Nanobody mutants against Pseudomonas ribosomal protein L7/L12

A tryptophan on a helix is the most distinctive residue of this site on Pseudomonas ribosomal protein L7/L12. The site also takes in a second helix, the loop after it, some strand residues and the N-terminal tail.

Target sequence: MHSDNPNYASENNLYAVWLDSVGPDLIAVIAAVRELTGLPFGDAKALVESAPVAIATEISKDTADWAKARLEQARAQASVRPS

Starting nanobody: EVQLVESGGGLVQPGGSLRLSCAASGRTSSLRNMAWYRQAPGKGRELVAGIPFLGSAKYADSVKGRFTISRDNAKNTLYLQMNSLRPEDTAVYYCAALTVSDDDEVLYAPEDVVYWGQGTLVTVSS

Predicted complex (target, then binder):
Amino acid sequence: MHSDNPNYASENNLYAVWLDSVGPDLIAVIAAVRELTGLPFGDAKALVESAPVAIATEISKDTADWAKARLEQARAQASVRPS
Amino acid sequence: EVQLVESGGGLVQPGGSLRLSCAASGRTSSLRNMAWYRQAPGKGRELVAGIPFLGSAKYADSVKGRFTISRDNAKNTLYLQMNSLRPEDTAVYYCAALTVSDDDEVLYAPEDVVYWGQGTLVTVSS
């Protein structure tokens, strides 16, 4: 339940941020995903290694764009998609 | 360059409620994972609740069902609603902003805190 987290949208314009591919630096991408999601290392690693994968869904476009930029800073391929 | 200022502490009877606030100022657009910690007399700081940028809030077992962490990004404010307070909740409560820990088993380690608030005292006493 994410109702107390304002980065989750509750109305129209729902988006997802996807990790499309990990790129050359797996550890940096895991760190980025942990920063974004708060997941323990093992869970973040498992999620990252499942790419292409949605990192979060039902979020605002601004939040998705921010998350995409963070993943790209780690040299991953990322995209924002309608949810 | 982020400053965190807590408020809302005070004296309350067992079973009562308090709502803590943490106002963030400065470069707040970089704040992602935030948390409340507490420190009882003679003890170390312990995590009370954390809220990530994306994903669900996490709570210490001792406060689950009684405390709720939330954040208001428009006001750059973190909240802790504390219900059904007990004497063992007596502590100084600290707002914190964190970097990500490299240790898989120690999420929200105090060593990962980048910014601490000054603390607000909560006393639960009959």

All structures and effects described here came from computation, and none from experiment. Residues are numbered sequentially along each chain, not by an antibody scheme.

In the starting model, the binder's CDR2 set Phe53 against target Asn7, Leu36, Thr63 and Trp66, and Leu54 against target Leu36 and Ala56. CDR3 lay along the target from Arg34 to Gly42. Each mutant was made from, and compared with, the best design so far, called the template.

1. F53V worsened the predicted affinity for the target. The Phe53 ring had rested against target Leu36, Thr63 and Trp66, and with valine the binder could not be placed reliably. A short, branched side chain probably could not cover that largely nonpolar surface.

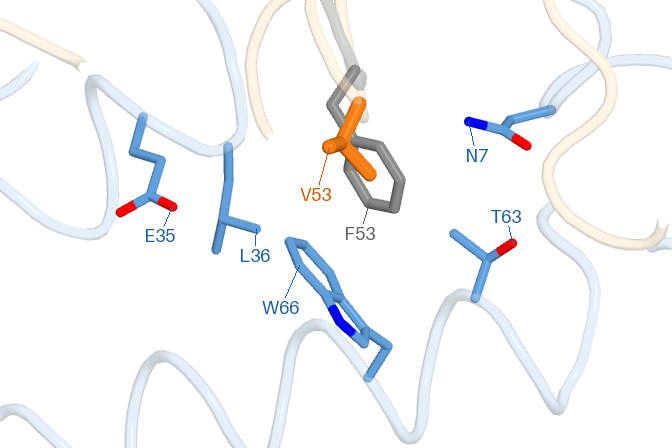
F53V, with the old side chain in gray, the new one in orange, and target Asn7, Glu35, Leu36, Thr63 and Trp66 in blue. Each close-up shows one of several predicted models, with close polar atoms joined by dashes; the discussion ignores those that don't recur across predictions.

2. Put simply, L31G was predicted to make the binder stick more tightly, and this mutant became the template. Leu31 in CDR1 had made no steady contact, and glycine only grazed target Glu35 and Trp66. The gains lay elsewhere: binder Ser70 met target Pro6, binder Asn73 hydrogen-bonded to target Thr63, and binder Asp104 formed a salt bridge with target Arg34. Removing the leucine may have let the binder settle better.

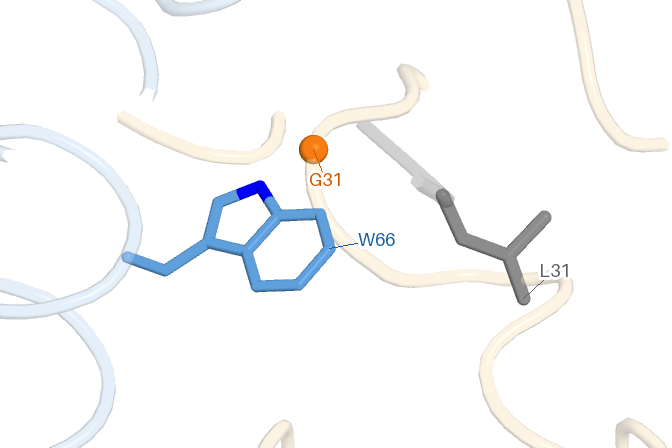
L31G beside target Trp66, with the old binder laid onto the new pose.

3. With G31R, the modelled binder held about as tightly as the template, so glycine stayed. Arginine lay against target Trp66, but the pose shifted and the contacts just gained by binder Ser70, Asn73 and Asp104 disappeared. A long side chain could fit here, its gains and losses apparently cancelling.

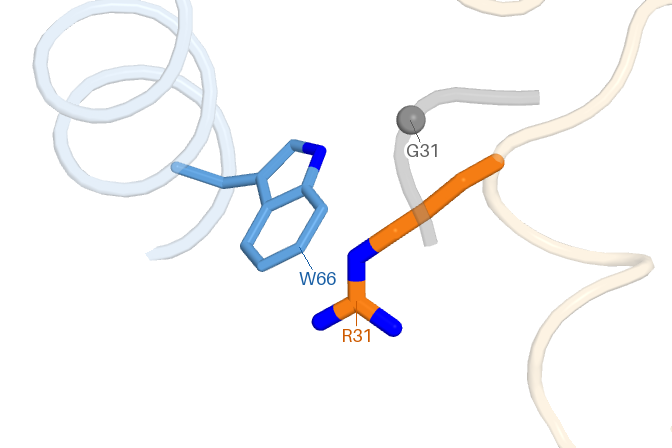
G31R beside target Trp66.

4. The computed verdict on S101Y was much worse binding. The backbone of Ser101 in CDR3 had hydrogen-bonded to target Arg34, and the mutant gave no trustworthy pose. The bulky ring may have disturbed how the loop sat.

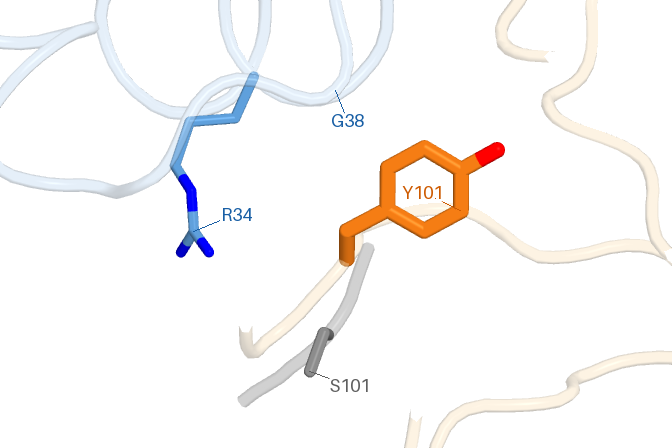
S101Y with target Arg34 and Gly38.

5. The outcome of D104Y was a predicted loss of binding. Asp104 in CDR3 had paired with target Arg34, leaned on Pro40 and Phe41, and hydrogen-bonded to the Phe41 backbone. Tyrosine kept only the Pro40 contact. A compact carboxylate can serve both an arginine and a backbone amide, which a neutral ring presumably could not.

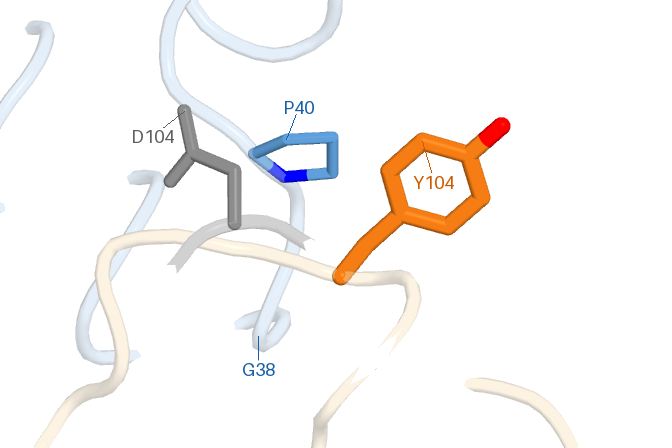
D104Y with target Gly38 and Pro40, the old binder laid onto the new pose.

6. S56H improved the predicted affinity and was carried forward. Ser56 in CDR2 had brushed target Ser3 and Asn5, and histidine touched Met1, His2 and Asn5 just as lightly. The pose shifted: binder Ile51 moved from target Asn5 to Asn7 and Tyr8, the backbone of binder Pro52 bonded to Tyr8, and binder Ser70 left target Pro6. The benefit may therefore have been indirect.

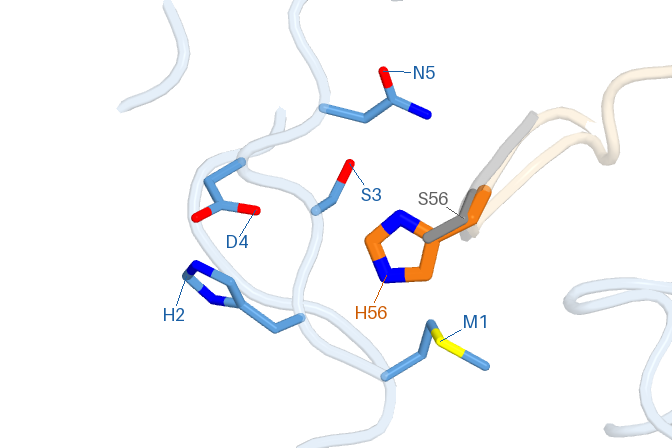
S56H with target Met1, His2, Ser3, Asp4 and Asn5.

7. G31E was predicted to make the binder stick far less tightly. Gly31 had sat at the edge of target Glu35, Leu36 and Trp66, and with glutamate no dependable complex emerged. Since arginine had been tolerated, repulsion from Glu35 seemed a likelier cause than size alone.

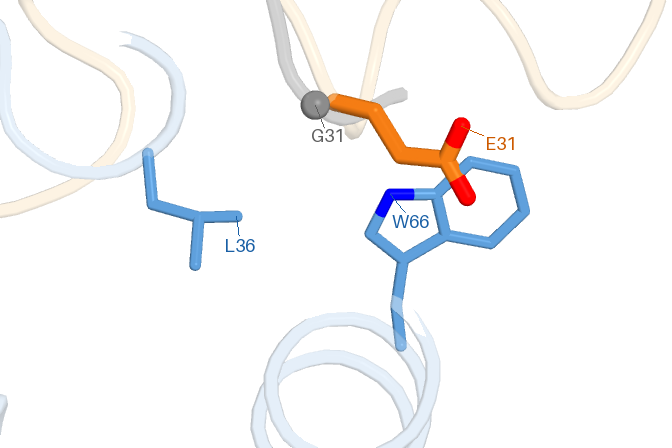
G31E laid onto the earlier design's pose, with target Leu36 and Trp66.

8. With N33L, the modelled binder held more tightly, and the mutation joined the template. Asn33 in CDR1 had skimmed target Glu35 and Gly38, and leucine skimmed only Gly38. As the pose shifted, binder Phe53 gained a backbone-to-backbone hydrogen bond with target Leu36, while binder Ile51 and Pro52 gave up their contacts with target Asn7 and Tyr8. A bond to the helix was plausibly worth more than that hold on the tail.

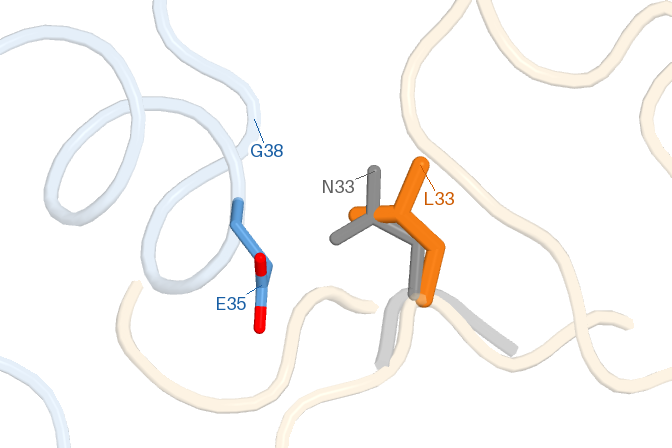
N33L with target Glu35 and Gly38.

9. The computed verdict on L54W was much worse binding. Leu54 had nestled against target Leu36 and Ala56. Tryptophan kept those contacts and the backbone bond to Leu36, and also reached target Tyr8, Val17, Thr37, Ile55, Thr63 and Ala67. But the binder moved, its Val100 leaving target Glu35 and its Asp104 leaving Arg34 and Pro40. Making room for the indole apparently cost CDR3 part of its grip.

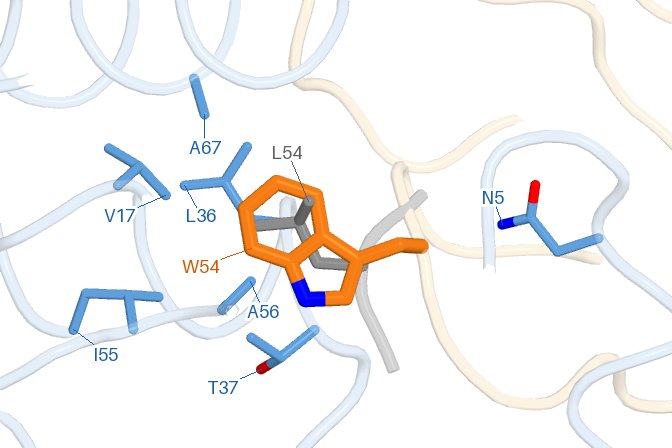
L54W with target Asn5, Val17, Leu36, Thr37, Ile55, Ala56 and Ala67.

10. The outcome of R32F was a large predicted loss of binding. Neither side chain at this CDR1 position touched the target consistently. The pose shifted, returning binder Ile51 and Pro52 to their earlier contacts on the tail, but the contacts did not explain so large a loss.

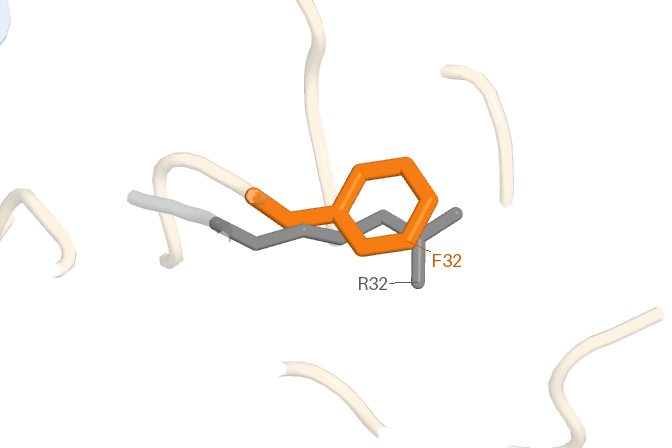
R32F, with no target residue close enough to be drawn.

11. S101Y, tried on the newer template, again worsened the predicted affinity. Serine by now only grazed target Arg34, whereas the tyrosine backbone hydrogen-bonded to it. In the shifted pose, however, binder Asp104 lost its salt bridge to Arg34, its contact with Pro40 and its bond to the Phe41 backbone, probably a poor exchange.

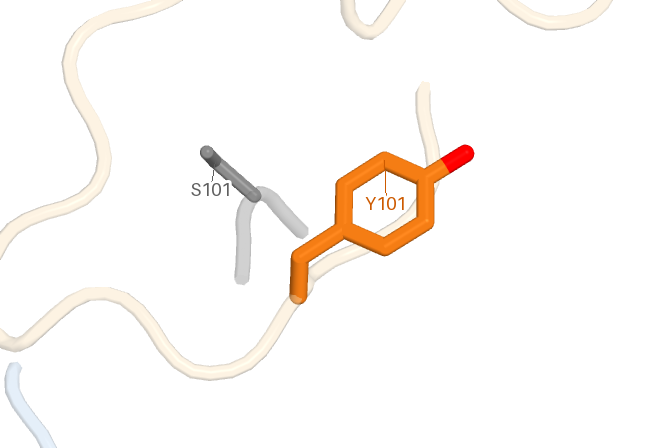
S101Y, with no target residue near enough to be shown.

12. Put simply, L54S was predicted to make the binder stick far less tightly. The mutant could not be placed with confidence. Small, polar serine presumably could not replace leucine's hydrophobic contact with target Leu36 and Ala56. Together with the tryptophan result, this suggested a need for a nonpolar side chain of moderate size.

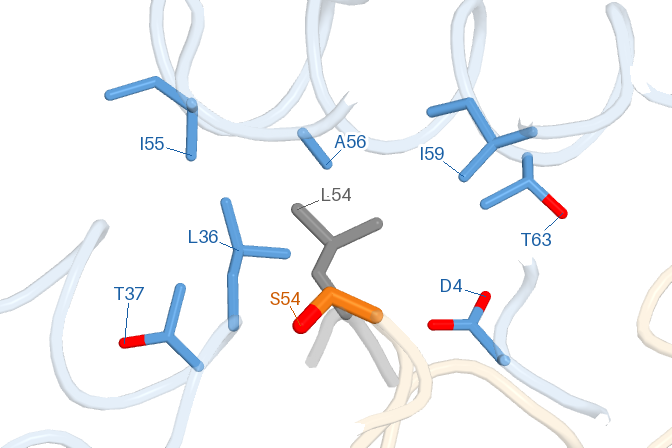
L54S laid onto the earlier design's pose, with target residues including Leu36, Thr37, Ile55, Ala56 and Ile59.

13. With L33Y, the modelled binder held far more loosely. Where leucine had hardly met target Gly38, tyrosine pressed against Glu35 and Gly38 and hydrogen-bonded to the backbones of Arg34 and Gly38. Yet binder Phe53 lost its backbone bond to target Leu36, and binder Asn73 its bond to target Thr63. Those seem to have mattered more than the local gains.

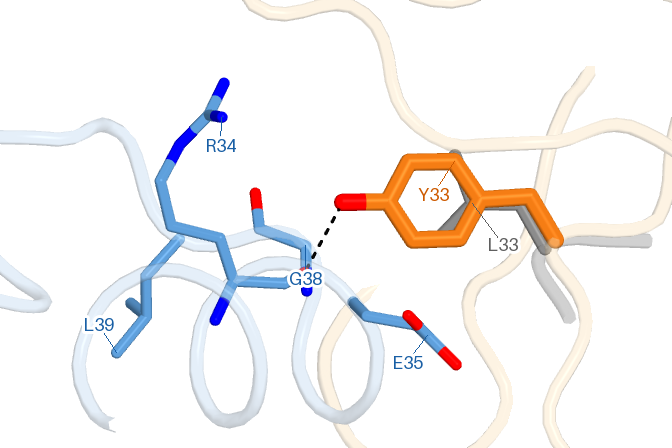
L33Y with target Arg34, Glu35, Gly38 and Leu39.

14. The computed verdict on R27K was essentially steady binding, and the template kept arginine. Arg27 in CDR1 had only brushed target Trp66, and lysine made no lasting contact. The swap preserved the charge at a peripheral position, which probably explains its small effect.

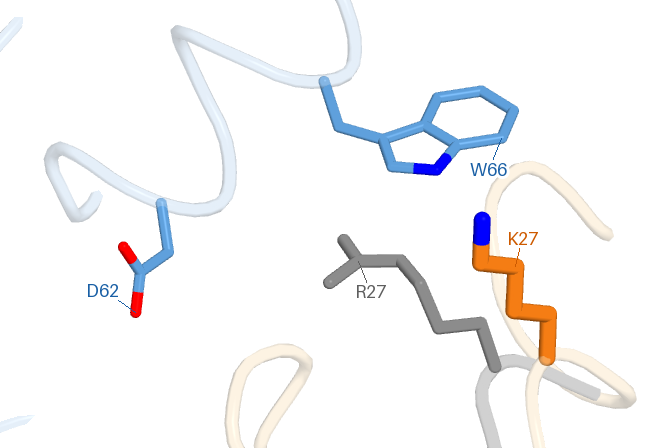
R27K with target Asp62 and Trp66.

15. The outcome of I51R was a large predicted loss of binding. Ile51 in CDR2 had rested on target Pro6, while arginine found no stable partner. The pose shifted, and although CDR3 made new contacts with target Arg34, Gly38 and Phe41, its Asp104 lost the salt bridge and the Pro40 contact. The nonpolar isoleucine may have helped to seat CDR2.

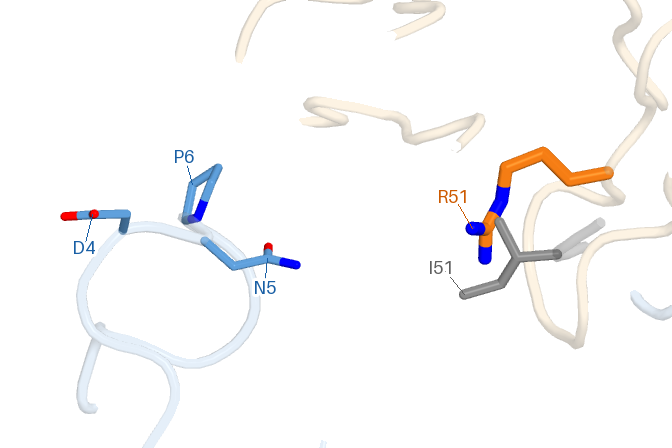
I51R with target Asp4, Asn5 and Pro6.

16. F53R greatly worsened the predicted affinity. Arginine still lay against target Thr63 and Trp66, and even hydrogen-bonded to Thr63, but lost both the packing and the backbone bond with Leu36. As the binder shifted, its Asp104 let go of target Arg34 and Pro40. Like valine, arginine seemed unable to bridge the helices as the phenyl ring had.

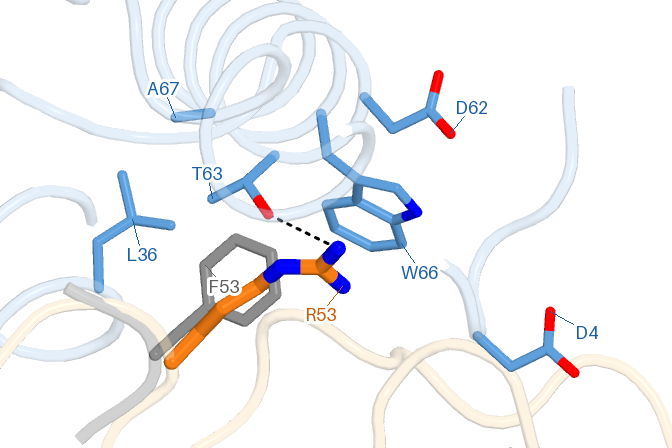
F53R with target Asp4, Leu36, Asp62, Thr63, Trp66 and Ala67.

17. G31P was predicted to make the binder stick less tightly. Proline made firmer contact with target Leu36 than glycine had, but neighbouring binder Ser30 came away from target Trp66. Proline restricts the backbone and may have prevented a CDR1 shape open to both glycine and arginine.

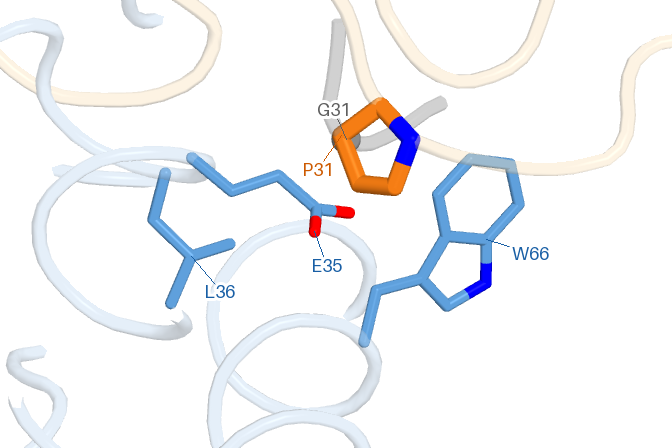
G31P with target Glu35, Leu36 and Trp66.

18. With V100W, the modelled binder held more loosely. Tryptophan at this CDR3 position lay against target Arg34 and Glu35, as valine had. The pose shifted, restoring CDR2 contacts with target Asn7 and Tyr8, but binder Asp104 no longer packed against target Phe41. The extra bulk found no new partner and probably displaced the loop.

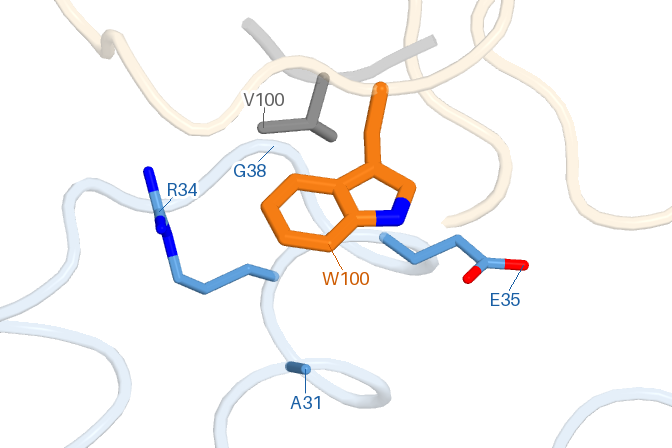
V100W with target Ala31, Arg34, Glu35 and Gly38.

The best design in the series was L31G/N33L/S56H. It had a confidently modelled interface and was predicted to bind far better than the starting nanobody.

Final sequence: EVQLVESGGGLVQPGGSLRLSCAASGRTSSGRLMAWYRQAPGKGRELVAGIPFLGHAKYADSVKGRFTISRDNAKNTLYLQMNSLRPEDTAVYYCAALTVSDDDEVLYAPEDVVYWGQGTLVTVSS

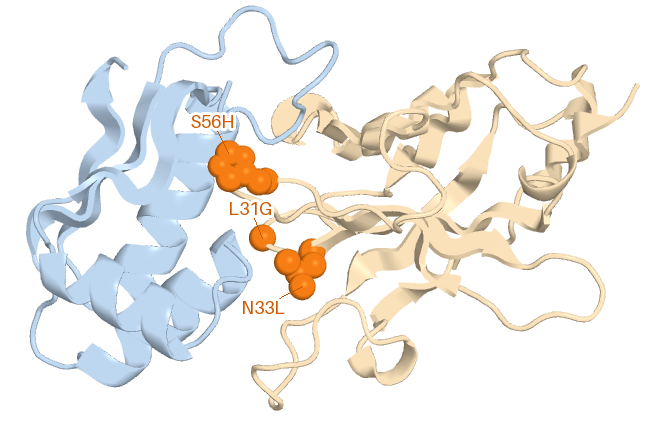
The whole final complex, with the target in pale blue, the binder in pale orange and the side chains that differ from the start as orange spheres.

The predictions favor a binder anchored through CDR2 and CDR3. In CDR2 they favor aromatic Phe53 across target Leu36, Thr63 and Trp66, and medium-sized, nonpolar Leu54 against Leu36 and Ala56, both with backbone bonds to Leu36. In CDR3 they favor the carboxylate of Asp104 between target Arg34 and the Phe41 backbone, with compact Val100 and Ser101 nearby. Supporting contacts run from binder Ser30 to target Trp66, Ile51 to Pro6, and Asn73 to Thr63.

Around these anchors, the predictions favor binder Gly31, Leu33 and His56, and keeping Arg32, although all of them touch the target lightly or not at all. They disfavor glutamate or proline at binder position 31, arginine at 51 or 53, smaller side chains at 53 or 54, and large aromatics at 32, 33, 54, 100, 101 or 104. Extra local contact was not favored when it cost the backbone bonding to target Leu36 or the hold of binder Asp104.